The target was PSF3 from Trichinella, a subunit of the GINS DNA replication complex. Its site was a helical surface where aromatic and aliphatic side chains lay among charged and polar ones, and the starting design was a 65-residue minibinder that set two helices against it.

Target sequence: MAYFLRMESSYLELVDILATEEKVKVKVNKDIRKLGYLDPNGNRENLPKGFVVELPLWIARELSSGTQPPLNLILPAVFKSGHQQVMSACAELVNLHKASPYYYQFGVHLANCFPSQRTEISSSLKSTFLGRFSWIMNTAVNDSRVDKPRTLDAWESEMFDEGRKSYVRFQNWSQGPHTLRFGSNT

Starting binder: MSEEEKKEKEELLREFEEFFNSFIDAFLKILSKITGKIDPSDEEVKKELEKIQKEFEEKAEKLME

Backbone model:
């Protein structure tokens, strides 16, 4: 069925790859030769100790691994307690599309990078999804032609699209075209 | 309602249920990748999501009445 194709393992693998392109802040622990170009605001040949730069996760996690790594990852604000307080108060208004467009898959990758904070990251994903799930589905399956919210991450966007497609099928069935039934539902 | 209409209604409701099950299962799979196993708090999340799912399934069933 078309529903199962959208939830296939291949779709989840693509989003998983795209999530590693998300930028994460890193703090430089020691001067790193010839990587100064990674700081778009700097013109240094090297990355000086103490600088904070943004790198795609797939690069940043490799440079932050091992003992005494040259870079340390900084947990993104979307997973910190301050952001979680905002999420708890007004989850629907948080713009995940802008802040972390692959939020849920990005959280999986970050949990591997921040093992001491796996519980905090997991709690962030749980509270976020629980706080937004009902709203996303209400918006998708309402009778009005409400546009898809611009604040959804990619996975939430797919959930909205699939929910709306399912609802349209219910509407078509209940309205009954002339070939199926007469005079019902309006 | 004809027997054919009842079967079509039941099939649409089953597809709607499968849609929800797919997303709930995908989310639980995401959580299990973080911890390496399903823990008790994930089961509570599943129950909360299934409660919301039931509310939407009831709305869909009423729409088809």
């Amino acid at each position: 069925m078309a529903y199962f194709l959208r939830m296939e393992s291949s779709y989840l693998e693509l989003v998983d790859i795209l999530a590693t392109e998300e930028k994460v802040k890193v703090k430089v622990n020691k001067d790193i030769r010839k990587l100064g170009y990674l700081d778009p605001n700097g013109n240094r040949e090297n990355l000086p100790k103490g600088f904070v730069v943004e790198l795609p996760l797939w690069i940043a996690r490799e440079l932050s691994s091992g003992t005494q790594p040259p870079l340390n990852l900084i947990l993104p604000a979307v997973f910190k307690s301050g952001h979680q307080q905002v999420m708890s108060a007004c989850a629907e208004l948080v713009n995940l599309h802008k802040a972390s467009p692959y939020y849920y898959q990005f959280g999986v990758h970050l949990a591997n990078c921040f093992p001491s904070q796996r519980t905090e990251i997991s709690s962030s994903l749980k509270s976020t999804f629980l706080g937004r799930f009902s709203w996303i589905m209400n918006t998708a399956v309402n009778d009005s032609r409400v546009d898809k919210p611009r604040t959804l991450d990619a996975w939430e966007s797919e959930m909205f699209d699939e929910g709306r497609k399912s609802y349209v099928r219910f509407q078509n069935w209940s309205q009954g075209p002339h070939t199926l039934r007469f005079g019902s539902n309006t | 309602m004809s027997e054919e209409e009842k079967k079509e209604k039941e099939e649409l409701l089953r597809e709607f249920e499968e849609f929800f099950n797919s997303f709930i299962d995908a989310f639980l799979k995401i959580l299990s990748k973080i911890t390496g196993k399903i823990d008790p708090s994930d089961e509570e999340v599943k129950k909360e999501l299934e409660k919301i799912q039931k509310e939407f399934e009831e709305k869909a069933e009423k729409l088809m009445e």

All structures and binding outcomes here were predicted by computer, not measured. Each variant was built on the template, meaning the best design up to that point.

## Variant 1: Ala26→Arg

Ala26→Arg, in the binder's first helix, was expected to reduce affinity. Alanine had only grazed the target's Met7 and Trp155, whereas arginine formed salt bridges with its Glu158 and Glu162. However, binder Phe23 lost target Met7 and binder Lys33 lost target Val108, which may have outweighed the new charge pairing.

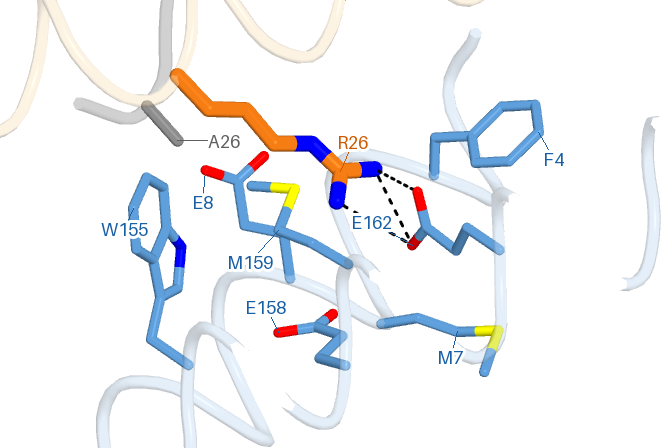
Ala26→Arg near target Trp155, Glu158 and Glu162, with the old side chain gray, the new one orange and target residues blue. Throughout, dashed lines are the polar contacts of just the one model drawn; the text follows the consensus of the predictions, so the two can differ.

## Variant 2: Phe23→Gln

Phe23→Gln was predicted to destabilize the complex. The first-helix ring had rested against the target's Met7, Trp155, Glu158, Met159 and Glu162. The smaller, polar glutamine kept only Met159, suggesting that lost packing went uncompensated in this template.

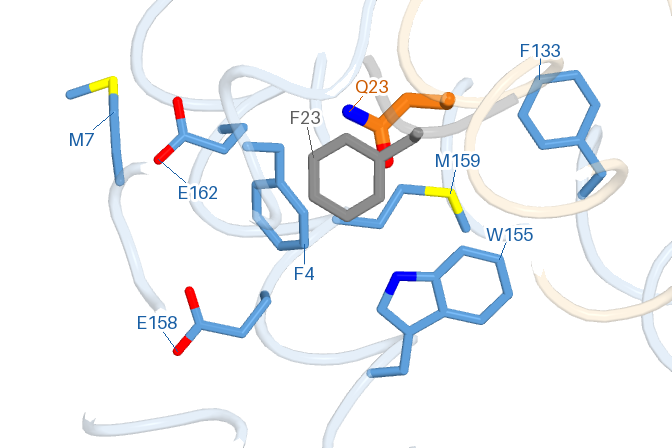
Phe23→Gln among target Met7, Trp155, Glu158, Met159 and Glu162.

## Variant 3: Lys46→Tyr

With Lys46→Tyr in the second helix, the design was expected to be a weaker binder. Neither side chain made lasting contact with the target, so the contacts left this result unexplained.

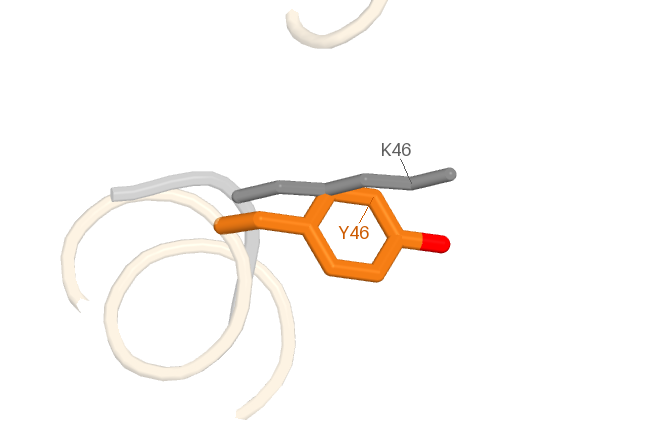
Lys46→Tyr, with no target residue near enough to show.

## Variant 4: Met64→Trp

Met64→Trp, near the binder's C-terminus, probably reduced predicted affinity. Tryptophan touched the target's Phe170 and Trp173, as methionine had. Its bulk may have displaced its neighbours, since binder Ala60 came away from target Phe170 and binder Leu63 from target Tyr167.

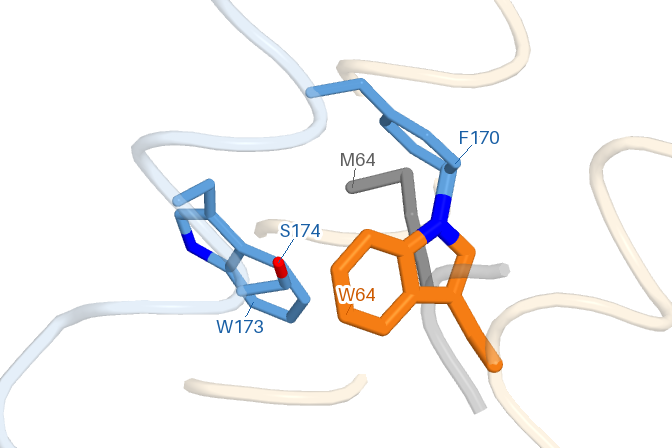
Met64→Trp beside target Phe170, Trp173 and Ser174.

## Variant 5: Phe16→Tyr + Ala26→Arg + Thr35→His

Together, Phe16→Tyr + Ala26→Arg + Thr35→His were expected to reduce affinity. Arg26 paired with the target's Glu8 and Glu158, and His35 added a hydrogen bond to its Ser122. But where Phe16 had leaned on target Ser166 and Phe170, tyrosine only brushed the surface, and binder Phe20 lost target Phe133. No single mutation could be blamed.

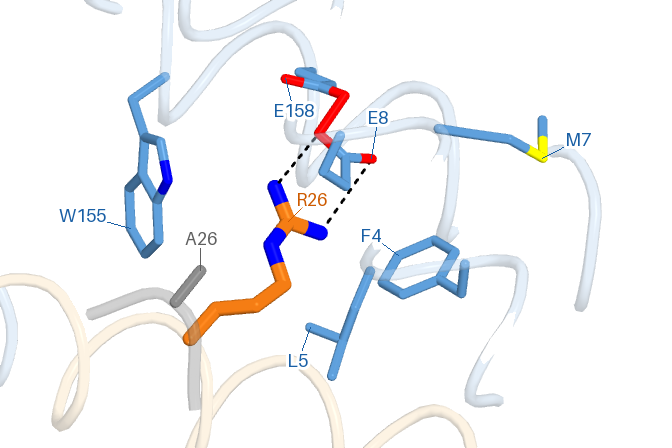
Ala26→Arg near target Glu8, Trp155 and Glu158.

## Variant 6: Glu15→Tyr + Phe27→Tyr + Met64→Phe

Glu15→Tyr + Phe27→Tyr + Met64→Phe was predicted to destabilize the complex severely. The binder shifted, position 15 lost its salt bridge to target Arg169, and Phe64 made no lasting contact. Phe27 had nestled among the target's Tyr104, Leu125, Lys126, Phe129 and Trp155, while tyrosine lay against its Phe129, Leu130 and Phe133. A hydroxyl may have suited that largely nonpolar pocket poorly, though its effect was not isolated.

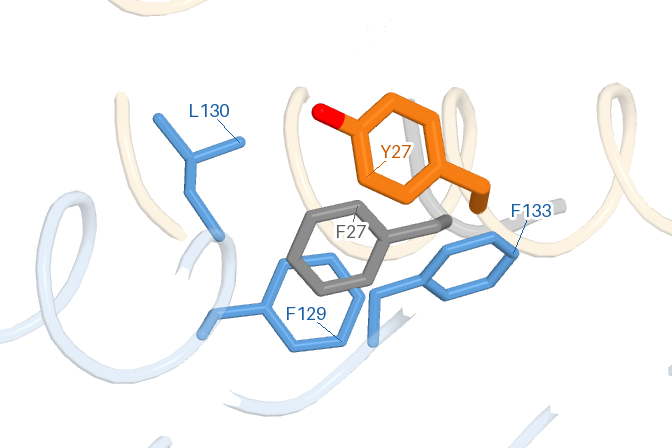
Phe27→Tyr by target Phe129, Leu130 and Phe133, with the old binder overlaid on the new pose.

## Variant 7: Phe16→Tyr + Phe23→Gln + Ala26→Arg

The variant carrying Phe16→Tyr + Phe23→Gln + Ala26→Arg was expected to be a weaker binder. Arg26 reached the target's Leu12 and Trp155 and formed a salt bridge with its Glu158. Yet Gln23 again kept only target Met159, and Tyr16 traded target Ser166 and Phe170 for Val141. The gains apparently fell short of the lost aromatic packing.

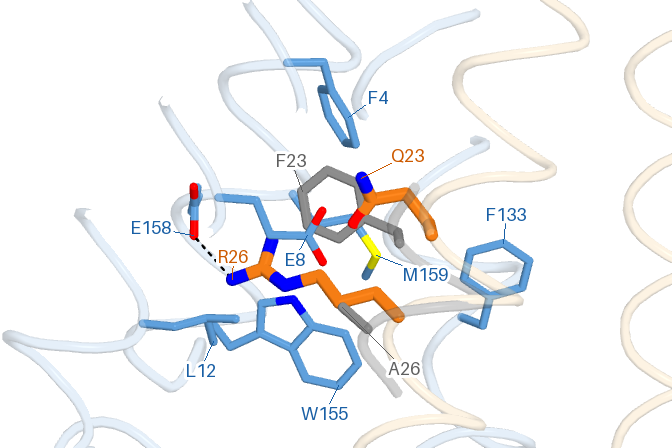
Phe23→Gln + Ala26→Arg with target Leu12, Trp155, Glu158 and Met159.

## Variant 8: Leu63→Glu

Leu63→Glu was expected to reduce affinity. Leucine, late in the second helix, had covered target Tyr167, while glutamate lay against target Phe170 instead. A carboxylate is costly to pull out of water, and this aromatic patch probably offered little in return.

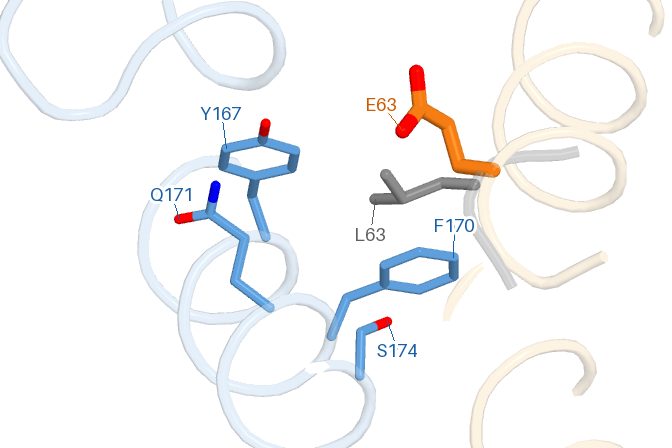
Leu63→Glu beside target Tyr167 and Phe170.

## Variant 9: Asp42→Trp

A less stable complex was predicted for Asp42→Trp. Early in the second helix, aspartate had formed a salt bridge with target Lys126, which tryptophan hardly reached. Binder Phe27 also lost target Leu125 and Lys126. New hydrogen bonds from binder Lys33 and Thr35 to target Asn112 seemingly could not compensate.

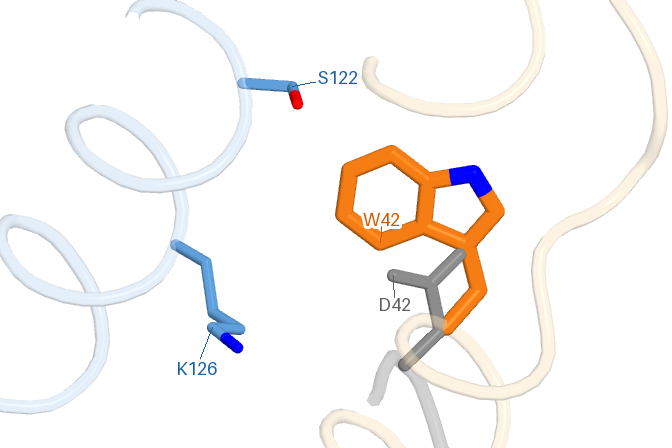
Asp42→Trp near target Ser122 and Lys126.

## Variant 10: Ala26→Lys

Ala26→Lys was expected to give a weaker binder. Like alanine, lysine only skimmed target Trp155, and it formed no salt bridge. As with arginine alone, packing against target Met7 and Val108 was lost elsewhere, hinting that a long side chain here unsettled this template's first helix.

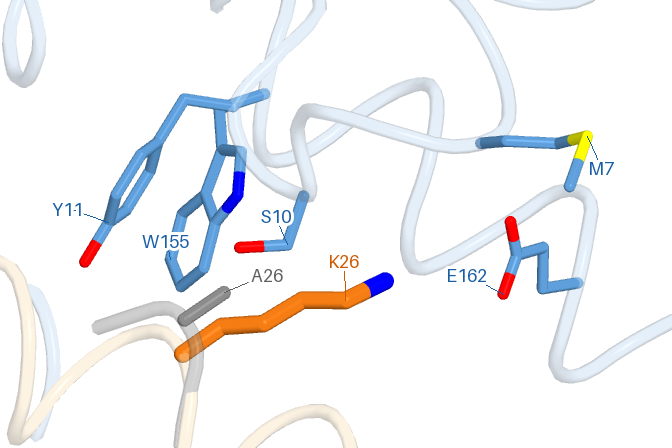
Ala26→Lys near target Met7, Trp155 and Glu162.

## Variant 11: Leu13→Trp

Leu13→Trp was expected to reduce affinity sharply. Neither residue held a steady contact with the target, but farther along the first helix, Phe23 lost target Met7 and Trp155, and Lys33 lost target Val108. The effect was presumably indirect, and the contacts did not explain its size.

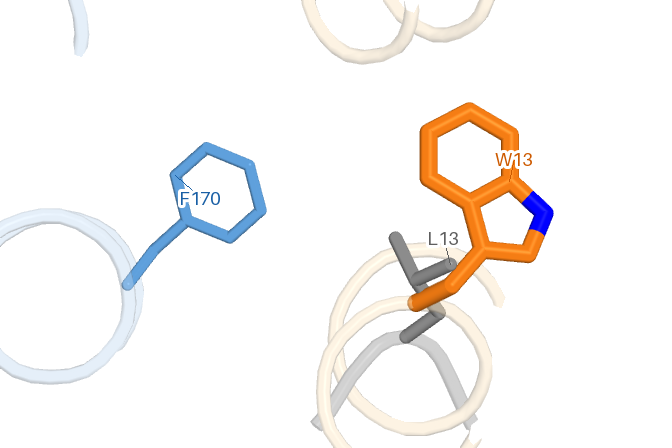
Leu13→Trp with target Phe170.

## Variant 12: Phe16→Tyr + Ala26→Arg + Phe56→Gln

Phe16→Tyr + Ala26→Arg + Phe56→Gln was predicted to stabilize the complex, and all three mutations entered the template. Tyr16 preserved the packing against target Ser166 and Phe170, while Arg26 lay along target Trp155 and paired with Glu158.

On the second helix, Phe56 had covered the target's Ser134, Met137, Asn138 and Val141. Glutamine kept Met137 and hydrogen-bonded to Asn138, so an amide may have matched this partly polar patch better than a ring. This comparison alone could not divide the credit.

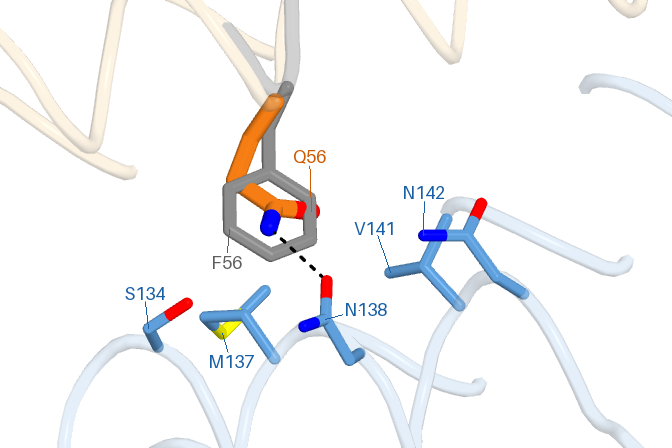
Phe56→Gln among target Ser134, Met137, Asn138 and Val141.

## Variant 13: Glu15→Asp + Arg26→Tyr + Gln56→Asn

Against the new template, Glu15→Asp + Arg26→Tyr + Gln56→Asn was expected to be a much weaker binder. Asp15 and Asn56, each one methylene shorter, lost the salt bridge to target Arg169 and the hydrogen bond to target Asn138, respectively. Tyr26 touched the target's Leu12 and Trp155 and hydrogen-bonded to its Gln105, but gave up the Glu158 salt bridge. Reach and charge may both have mattered.

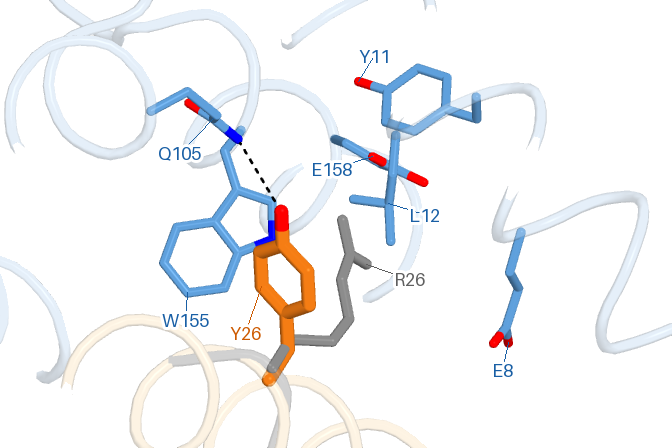
Arg26→Tyr near target Leu12, Gln105, Trp155 and Glu158.

## Variant 14: Phe23→Gln

Phe23→Gln was expected to enhance affinity on this template, and was carried forward. Phenylalanine had lain against the target's Trp155, Glu158 and Met159. Glutamine kept Met159 and made a hydrogen bond to Trp155 that was absent in variants 2 and 7, while binder Ile30 also gained contact with that tryptophan. Phe23 had already lost target Met7 in this template, so replacing it may have cost less.

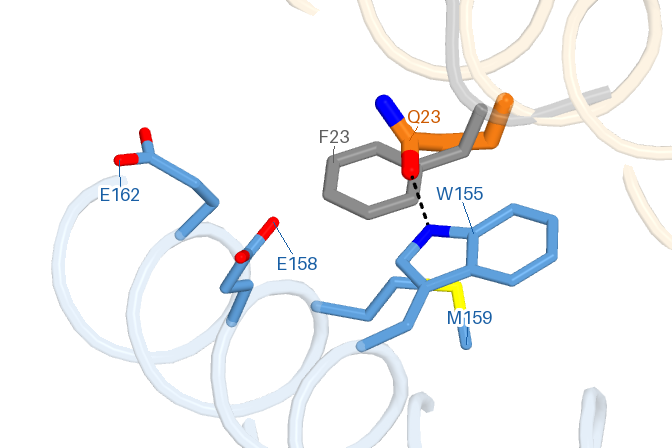
Phe23→Gln beside target Trp155, Glu158, Met159 and Glu162.

## Variant 15: Leu63→Tyr

Leu63→Tyr was predicted to destabilize the complex greatly. Tyrosine still met target Tyr167, but leucine's backbone hydrogen bond with target Ser174 disappeared. The larger ring may have nudged the helix end out of place, although packing gained elsewhere made so large a penalty hard to explain.

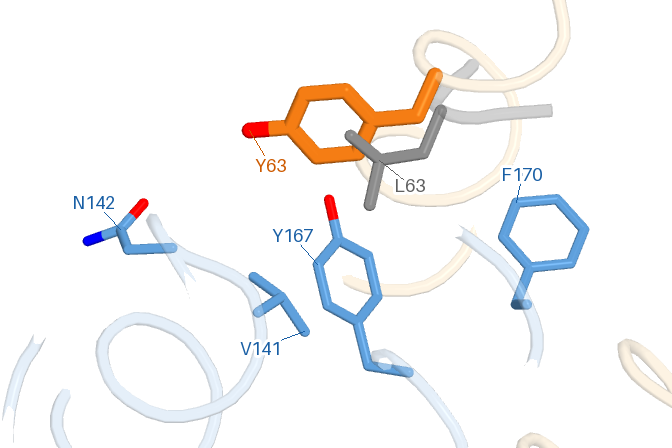
Leu63→Tyr near target Val141, Asn142, Tyr167 and Phe170.

## Variant 16: Met64→Leu

Met64→Leu was expected to leave affinity about unchanged, and the template kept methionine. Both side chains sat against target Phe170 and Trp173, suggesting that either medium-sized hydrophobic residue could serve.

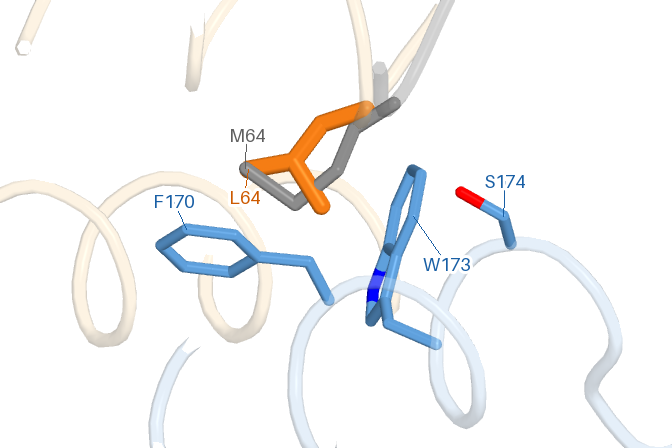
Met64→Leu beside target Phe170, Trp173 and Ser174.

## What the predictions favored

The best design was variant 14, carrying Phe16→Tyr + Phe23→Gln + Ala26→Arg + Phe56→Gln, and it was expected to be a far stronger binder than the start.

Final binder: MSEEEKKEKEELLREYEEFFNSQIDRFLKILSKITGKIDPSDEEVKKELEKIQKEQEEKAEKLME

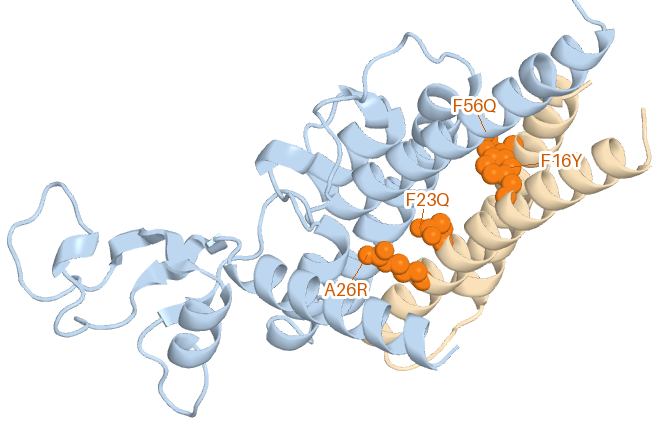
The final complex, with the target pale blue, the binder pale orange and the side chains changed from the start as orange spheres.

Context mattered. Variant 7, predicted to be weaker than the start, differed from the final design only in keeping Phe56, which isolated a benefit of Gln56 alongside the other three mutations. Arg26 and Gln23 each reduced predicted affinity when added singly to the start, and Tyr16 was never tested alone.

The favored design kept a hydrophobic core. Binder Phe27, Ile30 and Ile34 covered the target surface around Tyr104, Val108 and Trp155, while binder Phe19, Phe20, Leu49 and Ile52 covered that around Phe133 and Met137. At the target's aromatic patch of Tyr167, Phe170 and Trp173, the predictions favored leucine at binder position 63 and methionine or leucine at 64, with binder Leu12 and Tyr16 packed alongside.

Around that core, they favored polar side chains able to reach a partner: Glu15 for target Arg169, Asp42 for target Lys126 and, in combination, Gln23, Arg26 and Gln56 for target Trp155, Glu158 and Asn138. They argued against large aromatics at binder positions 13, 42, 46, 63 and probably 64, against a negative charge at 63, and against gaining a polar contact at the expense of the surrounding packing.